Mutating a helical minibinder against a clostridial sigma-70 region 2 protein

The target is an RNA polymerase sigma-70 region 2 domain-containing protein from Clostridia.

Target sequence: MDAIYKKYCKCVYNFLYKLTNDIELSEELTQETFYTAIKKINTLNKKESIRTWLYQIAKNKWKDYLKKSKKANIDLDENTAENLVANYDIEEDMIAKDNIIEFYKKIHMLDIDTREIIYLKIIRNFTFKEISQILGKNEEWARTKFYRGKLKLKESLKDEK

Starting binder: SEEKKRLEKELKAVKQAMIEFMISLFNISIKKDLSDETYDAIYQEAKDIFDKKIDELEKLIAQ

Here is the predicted structure of the unmutated complex.
């Protein structure tokens, strides 16, 4: 299990759970926080950790949820929330390094074609069209191999329980 | 020049952030059992954002 990945998700979840006291809502807002993180990646600066940046997005998603659900009068203790995020800054540097190592370990168990496709897509950020051109195959072959490999990794996590 | 060195340092940081984000997204998609459609949508949105920033920096460096 990727303990570093869980710490990112757990950090955001714990922050939202302290605000919502609701498991299902906290899980939904955690997912929305990651969706929003993609759109706002250019607001991440060098002084700010990924955790601090994710906290800011999660806080805003919570405020947006409150406006939609007419719960706008719930006070957010900004000092408490910032202390929670600051406590995780050191772990972010560890997460980035270990995350890359664990990624390579995970895909190493896959067949060579599938490993190459996942590497080209995730590390080199090629499209499936570009991957197919590099490997001399068609785009659907590359796409199928990628998602089958992803399914195999998903199944291996269930077996390791 | 100092500005070119600063831009190259920022370009490296953005590329590293992209790798970290894409690995984290991949791991989340496996562990939380995100649908392939949801994973692909997030991946493509992130790639568009990162690619735009990388292209801007590369153009500035190349002048």
């Amino acid at each position: 299990m990727d303990a570093i990945y869980k710490k990112y998700c757990k950090c955001v979840y714990n922050f939202l759970y302290k605000l919502t006291n609701d498991i299902e809502l906290s899980e939904e807002l955690t997912q929305e926080t990651f969706y929003t993180a993609i759109k706002k990646i250019n607001t991440l600066n060098k002084k700010e950790s990924i955790r601090t940046w994710l906290y800011q997005i999660a806080k805003n998603k919570w405020k947006d949820y409150l406006k939609k659900s007419k719960k706008a009068n719930i006070d957010l203790d900004e000092n408490t929330a910032e202390n929670l995020v600051a406590n995780y800054d050191i772990e972010e540097d560890m997460i980035a390094k270990d995350n890359i190592i664990e990624f390579y370990k995970k895909i190493h168990m896959l067949d060579i074609d599938t490993r190459e496709i996942i590497y080209l897509k995730i590390i080199r950020n090629f499209t499936f069209k570009e991957i197919s051109q590099i490997l001399g195959k068609n785009e659907e072959w590359a796409r199928t191999k990628f998602y089958r490999g992803k399914l195999k990794l998903k199944e291996s996590l269930k077996d390791e329980k | 020049s100092e500005e070119k060195k600063r831009l190259e340092k920022e370009l490296k940081a953005v590329k590293q952030a992209m790798i970290e984000f894409m690995i984290s997204l991949f791991n989340i998609s496996i562990k939380k059992d995100l649908s392939d459609e949801t994973y692909d949508a997030i991946y493509q949105e992130a790639k568009d954002i990162f690619d735009k920033k990388i292209d801007e920096l590369e153009k500035l460096i190349a002048q």

All structures and binding effects described here are predicted by computation, not measured in the laboratory.

The first step mutates the starting binder, our initial parent, with Tyr39Arg/Ile49Val. Both sites are in its second helix, where Tyr39 rests against target Phe146, Tyr147 and Lys150, and Ile49 against target Ile41. Adding this pair should make binding much weaker. No reliable pose emerges. Arginine may be unwelcome beside the positive Lys150, but the two mutations cannot be judged separately.

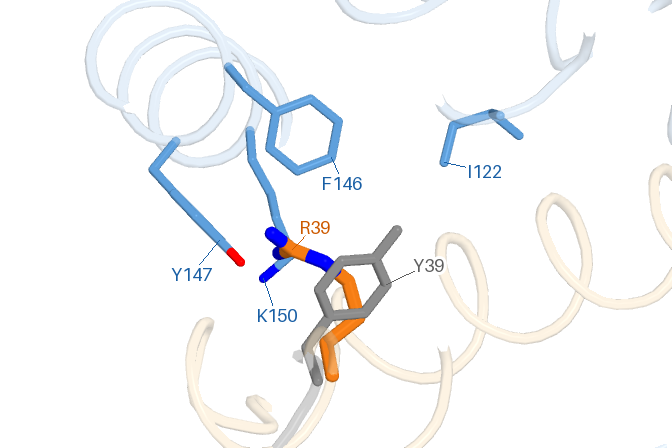
Tyr39Arg, laid onto the parent's pose near target Phe146, Tyr147 and Lys150, with the old side chain gray, the new one orange and target residues blue. Here and below, any dashes link polar atoms that lie close in one sampled model; the text follows the consensus of the predictions, so the two can differ.

Next, Tyr39Met alone replaces the ring lying against target Phe146, Tyr147 and Lys150. Set against the parent, the variant is predicted to bind more weakly. Met39 only grazes Lys150, and the binder shifts, bringing its Met22 against target Ile122 and its Lys47 against target Asn125. A flexible chain probably cannot replace the broad face of an aromatic ring.

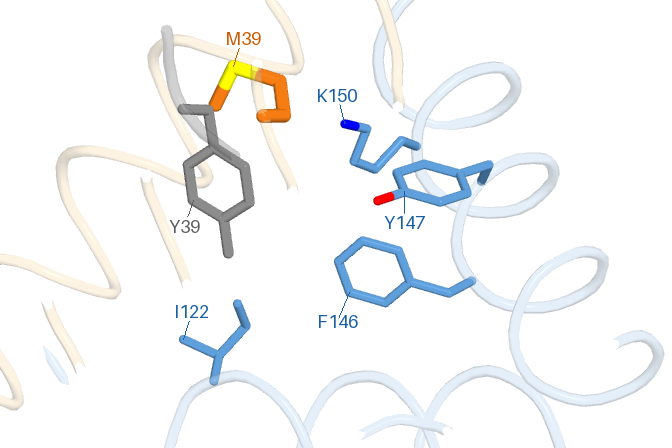
Tyr39Met with target Ile122, Phe146, Tyr147 and Lys150.

Tyr39Leu puts a branched hydrophobic side chain at the same aromatic contact. Swap it in and the design ends up a far weaker binder in the prediction, with no dependable pose. Together with methionine, this suggests that hydrophobicity is not enough and that tyrosine's shape and reach matter. The parent keeps Tyr39.

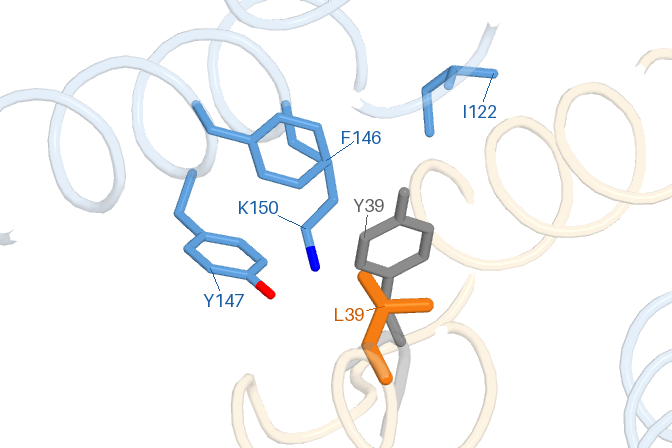
Tyr39Leu with target Ile122, Phe146, Tyr147 and Lys150.

Lys31Glu changes a first-helix residue whose positive charge sits close to target Lys106. It yields a binder expected to grip the target more firmly than the parent. Glu31 forms a salt bridge with Lys106, the pose shifts, and binder Gln16 gains a hydrogen bond to target Asp93. Turning repulsion into attraction is the likely benefit. This variant becomes the parent.

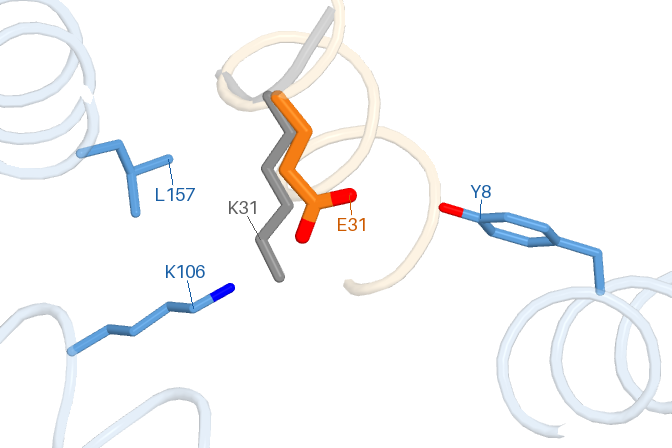
Lys31Glu near target Tyr8, Lys106 and Leu157, with the old binder laid onto the new pose.

Lys53Arg alters a second-helix residue with no lasting hold on the target. Its predicted affinity shows no real departure from the parent's. The pose moves, but Arg53 finds no stable partner either, so exchanging one positive side chain for another seems to matter little here. Lys53 stays.

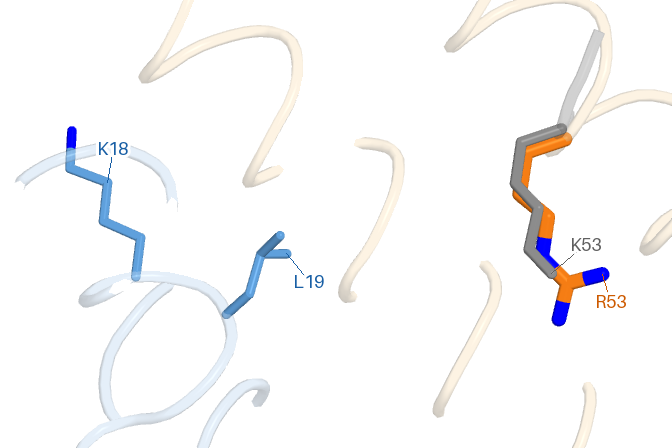
Lys53Arg with target Lys18 and Leu19.

Ile19Thr concerns a first-helix residue that leans on target Ile100 in the parent. If it is introduced, the predicted verdict for binding is improvement. Thr19 sits against target Met94 and Ile123 in a shifted pose, and binder Glu58 gains a salt bridge with target Lys7. The smaller side chain may let the helix settle better, though the contacts alone do not establish why. Thr19 joins Glu31 in the parent.

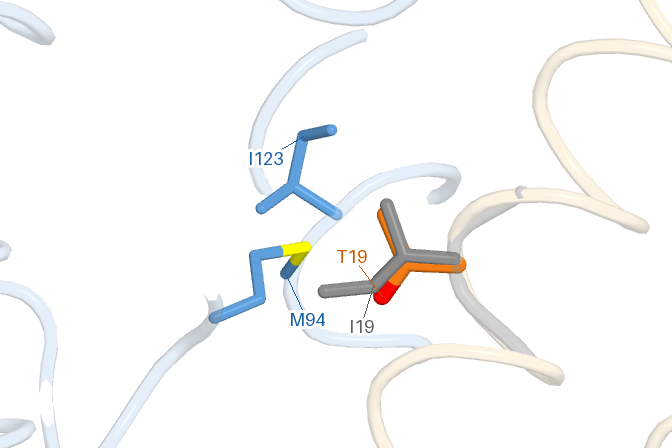
Ile19Thr near target Met94 and Ile123, with the old binder laid onto the new pose.

Tyr43Asn shortens a second-helix residue that lies against target Lys121 and hydrogen-bonds to its backbone. Adding this mutation should leave binding about the same. Asn43 loses the hydrogen bond and merely brushes Lys121, so this tyrosine apparently contributes less than its contacts suggest. The parent is unchanged.

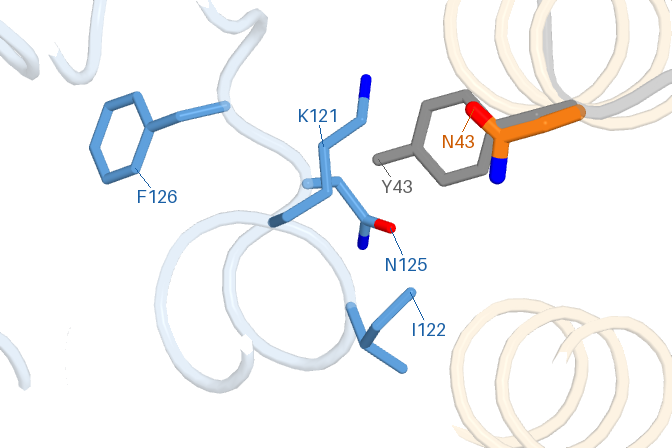
Tyr43Asn with target Lys121, Ile122, Asn125 and Phe126.

Asp55Glu lengthens a second-helix side chain that has no regular partner on the target. Variant and parent are computed to bind about equally. Glu55 also stays clear of the target and keeps the same charge, which probably explains the indifference. It is not carried forward.

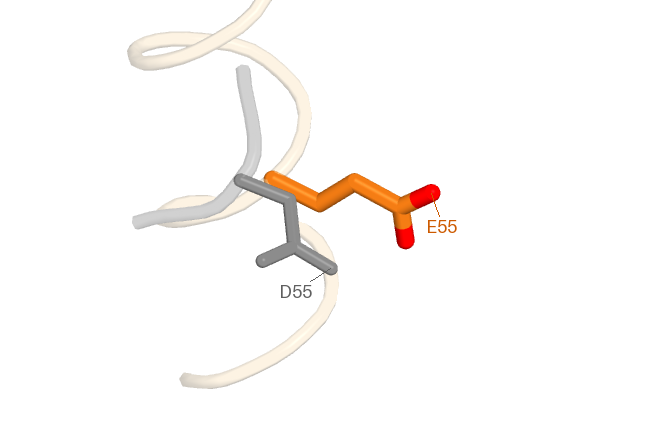
Asp55Glu, with no target residue close enough to be drawn.

Asp36Glu lies early in the second helix, where Asp36 touches target Tyr147 and forms a salt bridge with target Lys150. Swap it in and the design is expected to bind much like the parent. Glu36 keeps the Tyr147 contact but gives up the bridge. Elsewhere, binder Lys47 reaches target Thr127, while binder Ile30 leaves target Leu157. These changes may be minor or may offset each other. Asp36 stays.

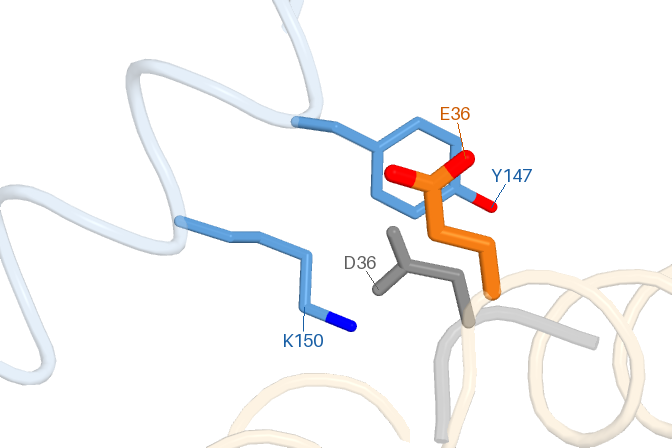
Asp36Glu with target Tyr147 and Lys150.

Met18Gln/Glu58Trp changes both helices. Met18 rests on Asn125 in a target loop, and Glu58 forms the salt bridge with target Lys7. The pair yields a binder predicted to hold the target more firmly than the parent. Gln18 keeps the Asn125 contact and adds a hydrogen bond, as one amide can with another. Trp58 lies against Lys7, whose long carbon chain can suit an aromatic ring. Either or both could be responsible, and both pass into the new parent.

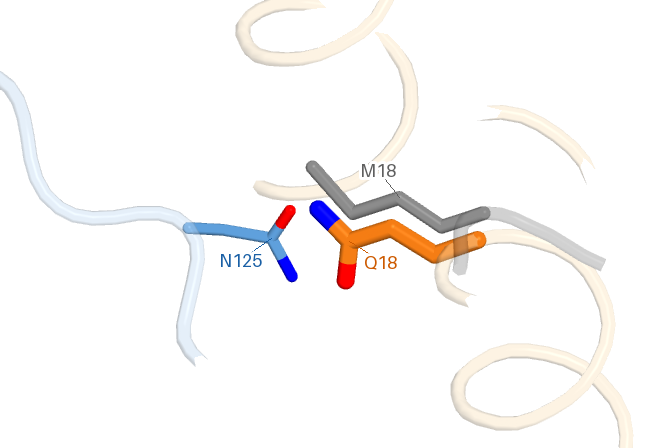
Met18Gln with target Asn125.

Asp36Glu is now tried in this parent, where Asp36 still touches target Tyr147 and pairs with target Lys150. The affinity prediction shows no appreciable departure from the parent. Glu36 stays on Tyr147 and bridges to target Arg143 instead, so one positive partner may stand in for another. Binder Asn27 loses its hydrogen bond to target Lys106, and binder Ile30 its contact with target Leu157. The mutation is set aside.

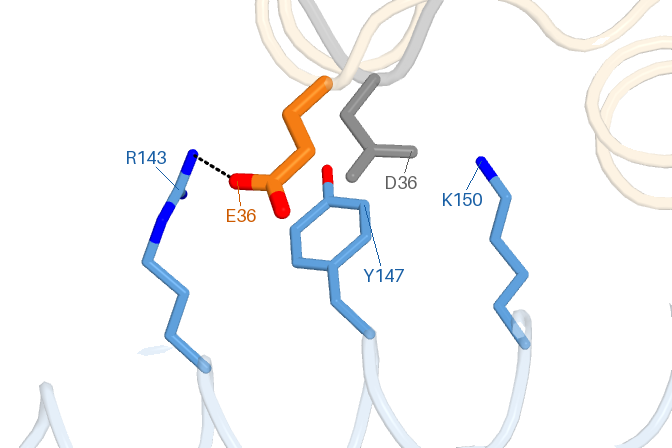
Asp36Glu with target Arg143, Tyr147 and Lys150.

The next step is Phe21Tyr/Asp36Glu. Phe21, in the first helix, has no persistent target contact in this parent, while Asp36 meets target Tyr147 and Lys150. If the pair is introduced, the computed verdict is essentially no change in binding. Tyr21 finds no partner, and Glu36 touches Tyr147 without a salt bridge. Binder Tyr43 gains a hydrogen bond to the backbone of target Phe126, while the binder's Asn27 and Ile30 again lose target Lys106 and Leu157, respectively. None of the lost contacts appears essential, and neither mutation is kept.

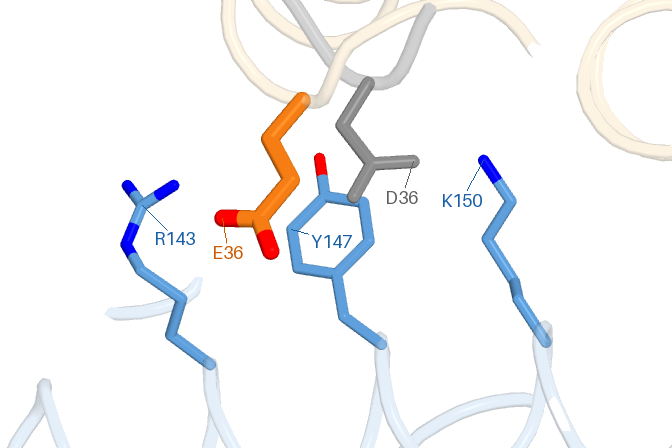
Asp36Glu from the double mutant, with target Arg143, Tyr147 and Lys150.

Lys47Ile replaces a second-helix residue that hydrogen-bonds to the backbone of target Asn125 and touches target Thr127. Adding it should make binding weaker. Ile47 rests on Asn125, but its side chain cannot donate a hydrogen bond and no longer meets Thr127. This polar loop probably prefers a long, polar partner, and Lys47 remains.

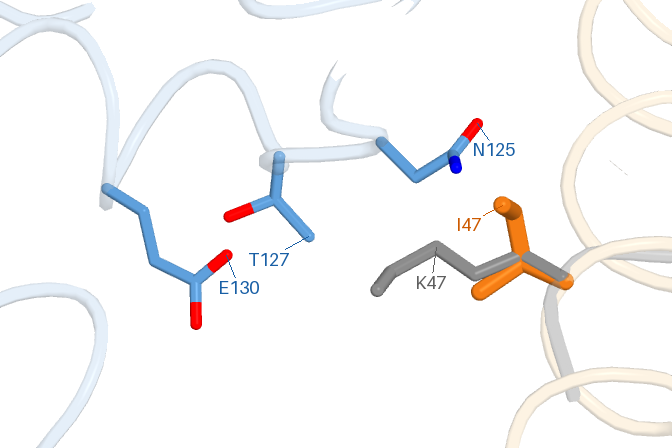
Lys47Ile with target Asn125, Thr127 and Glu130.

Asn27Tyr enlarges the first-helix residue that hydrogen-bonds to target Lys106. Compared with the parent, the variant is predicted to bind far more weakly. Tyr27 presses against target Phe103 and Leu157, the pose shifts, and binder Asp36 loses its salt bridge with target Lys150. The ring probably makes its new contacts at the expense of the overall fit.

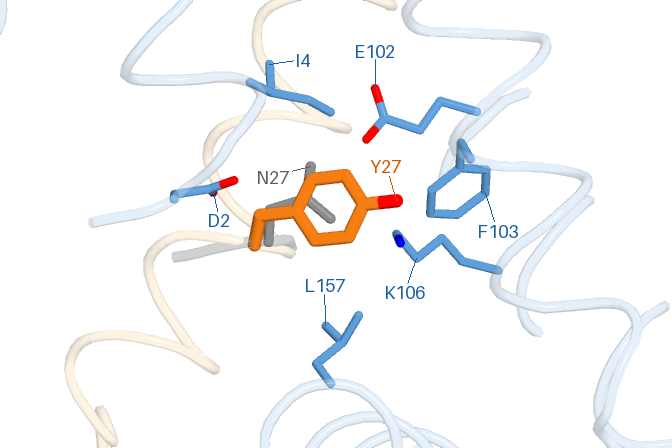
Asn27Tyr near target Phe103, Lys106 and Leu157, with the old binder laid onto the new pose.

Asn27Phe replaces the same partner of target Lys106 with a ring lacking the hydroxyl. Swap it in and the design ends up a weaker predicted binder than the parent. Phe27 lies against target Phe103 and Lys106, and the pose moves. Binder Tyr39 gains contact with target Lys150, but the binder's Phe26, Ile30 and Asp40 lose target Phe103, Leu157 and Tyr147, respectively. Since Asn27's hydrogen bond disappeared earlier at no evident cost, bulk is the likelier problem with both rings. Asn27 stays.

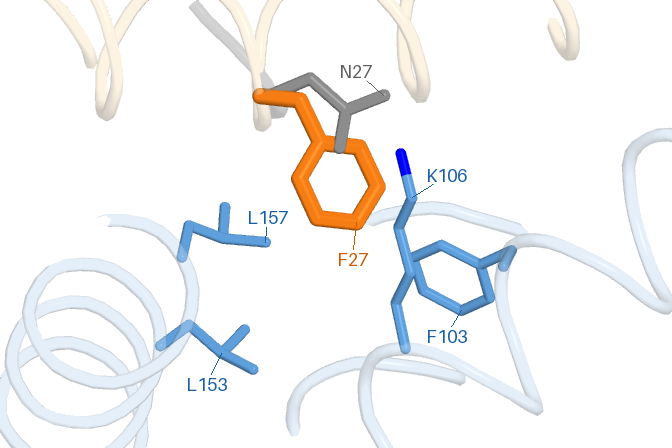
Asn27Phe near target Phe103, Lys106, Leu153 and Leu157, with the old binder laid onto the new pose.

Asp55Glu returns in the present parent, where Asp55 still has no stable target contact. It yields a binder expected to grip about as firmly as the parent. This time Glu55 forms a salt bridge with target Lys7. Such bridges often add little when water competes for the charges, which may be the case here. Asp55 is retained.

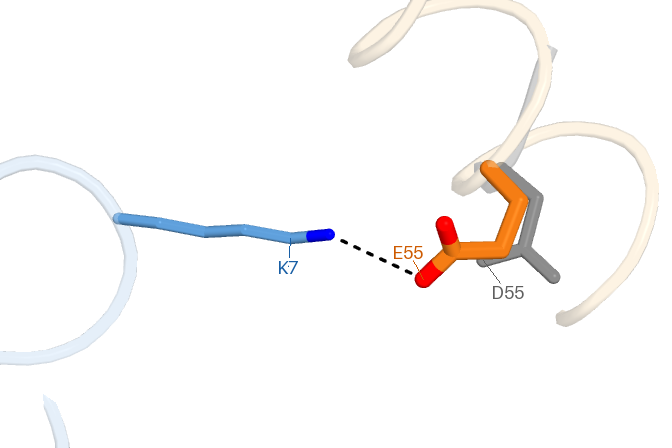
Asp55Glu with target Lys7.

Asp40Ser shortens a second-helix residue that hydrogen-bonds to target Tyr147. Predicted affinity stays close to the parent's. Ser40 only skims Tyr147, suggesting that the hydrogen bond is dispensable. The parent keeps Asp40.

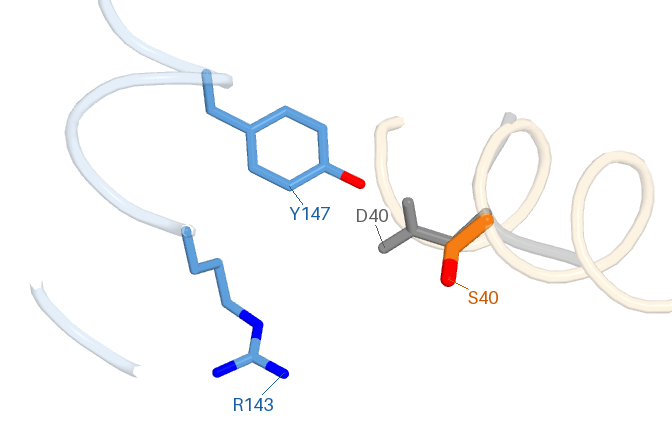
Asp40Ser with target Arg143 and Tyr147.

The best design overall carries Met18Gln/Ile19Thr/Lys31Glu/Glu58Trp. It is predicted to bind far better than the starting binder, with a confidently modelled interface.

Final binder: SEEKKRLEKELKAVKQAQTEFMISLFNISIEKDLSDETYDAIYQEAKDIFDKKIDELWKLIAQ

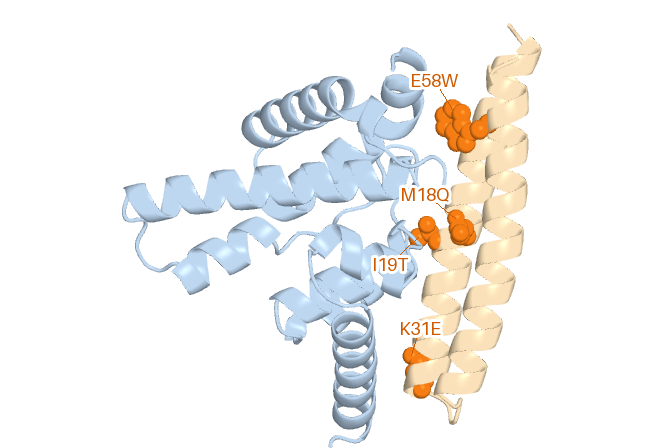
The whole final complex, with the target pale blue, the binder pale orange and the side chains that differ from the start as orange spheres.

The predictions favor a hydrophobic center with suitable polar partners around it. Binder Phe26 sits among target Phe103, Ile118, Ile122, Phe146, Lys150 and Leu153, flanked by binder Ile23 on target Ile100, Phe103 and Ile123, and binder Ile30 on target Leu153, Lys154 and Leu157. These binder residues were never mutated, so their importance is inferred from the structure. Binder Tyr39, against target Phe146, has more direct support, since every replacement tried lowers predicted binding.

Around that center, the predictions favor a compact residue such as asparagine at binder position 27, threonine over isoleucine at 19, and a long hydrogen-bond donor at 47 for the target's Asn125 loop. Glutamate is preferred to lysine at 31, although its bridge to target Lys106 does not persist in the final model, so removing the repulsion may be what counts. Binder Gln18 and Trp58 are supported only as a pair, while binder positions 21, 36, 40, 43, 53 and 55 tolerate the changes tried. The choices to avoid in the binder are a nonaromatic residue at 39, a bulky ring at 27, a short hydrophobic side chain at 47 and a positive charge beside target Lys106.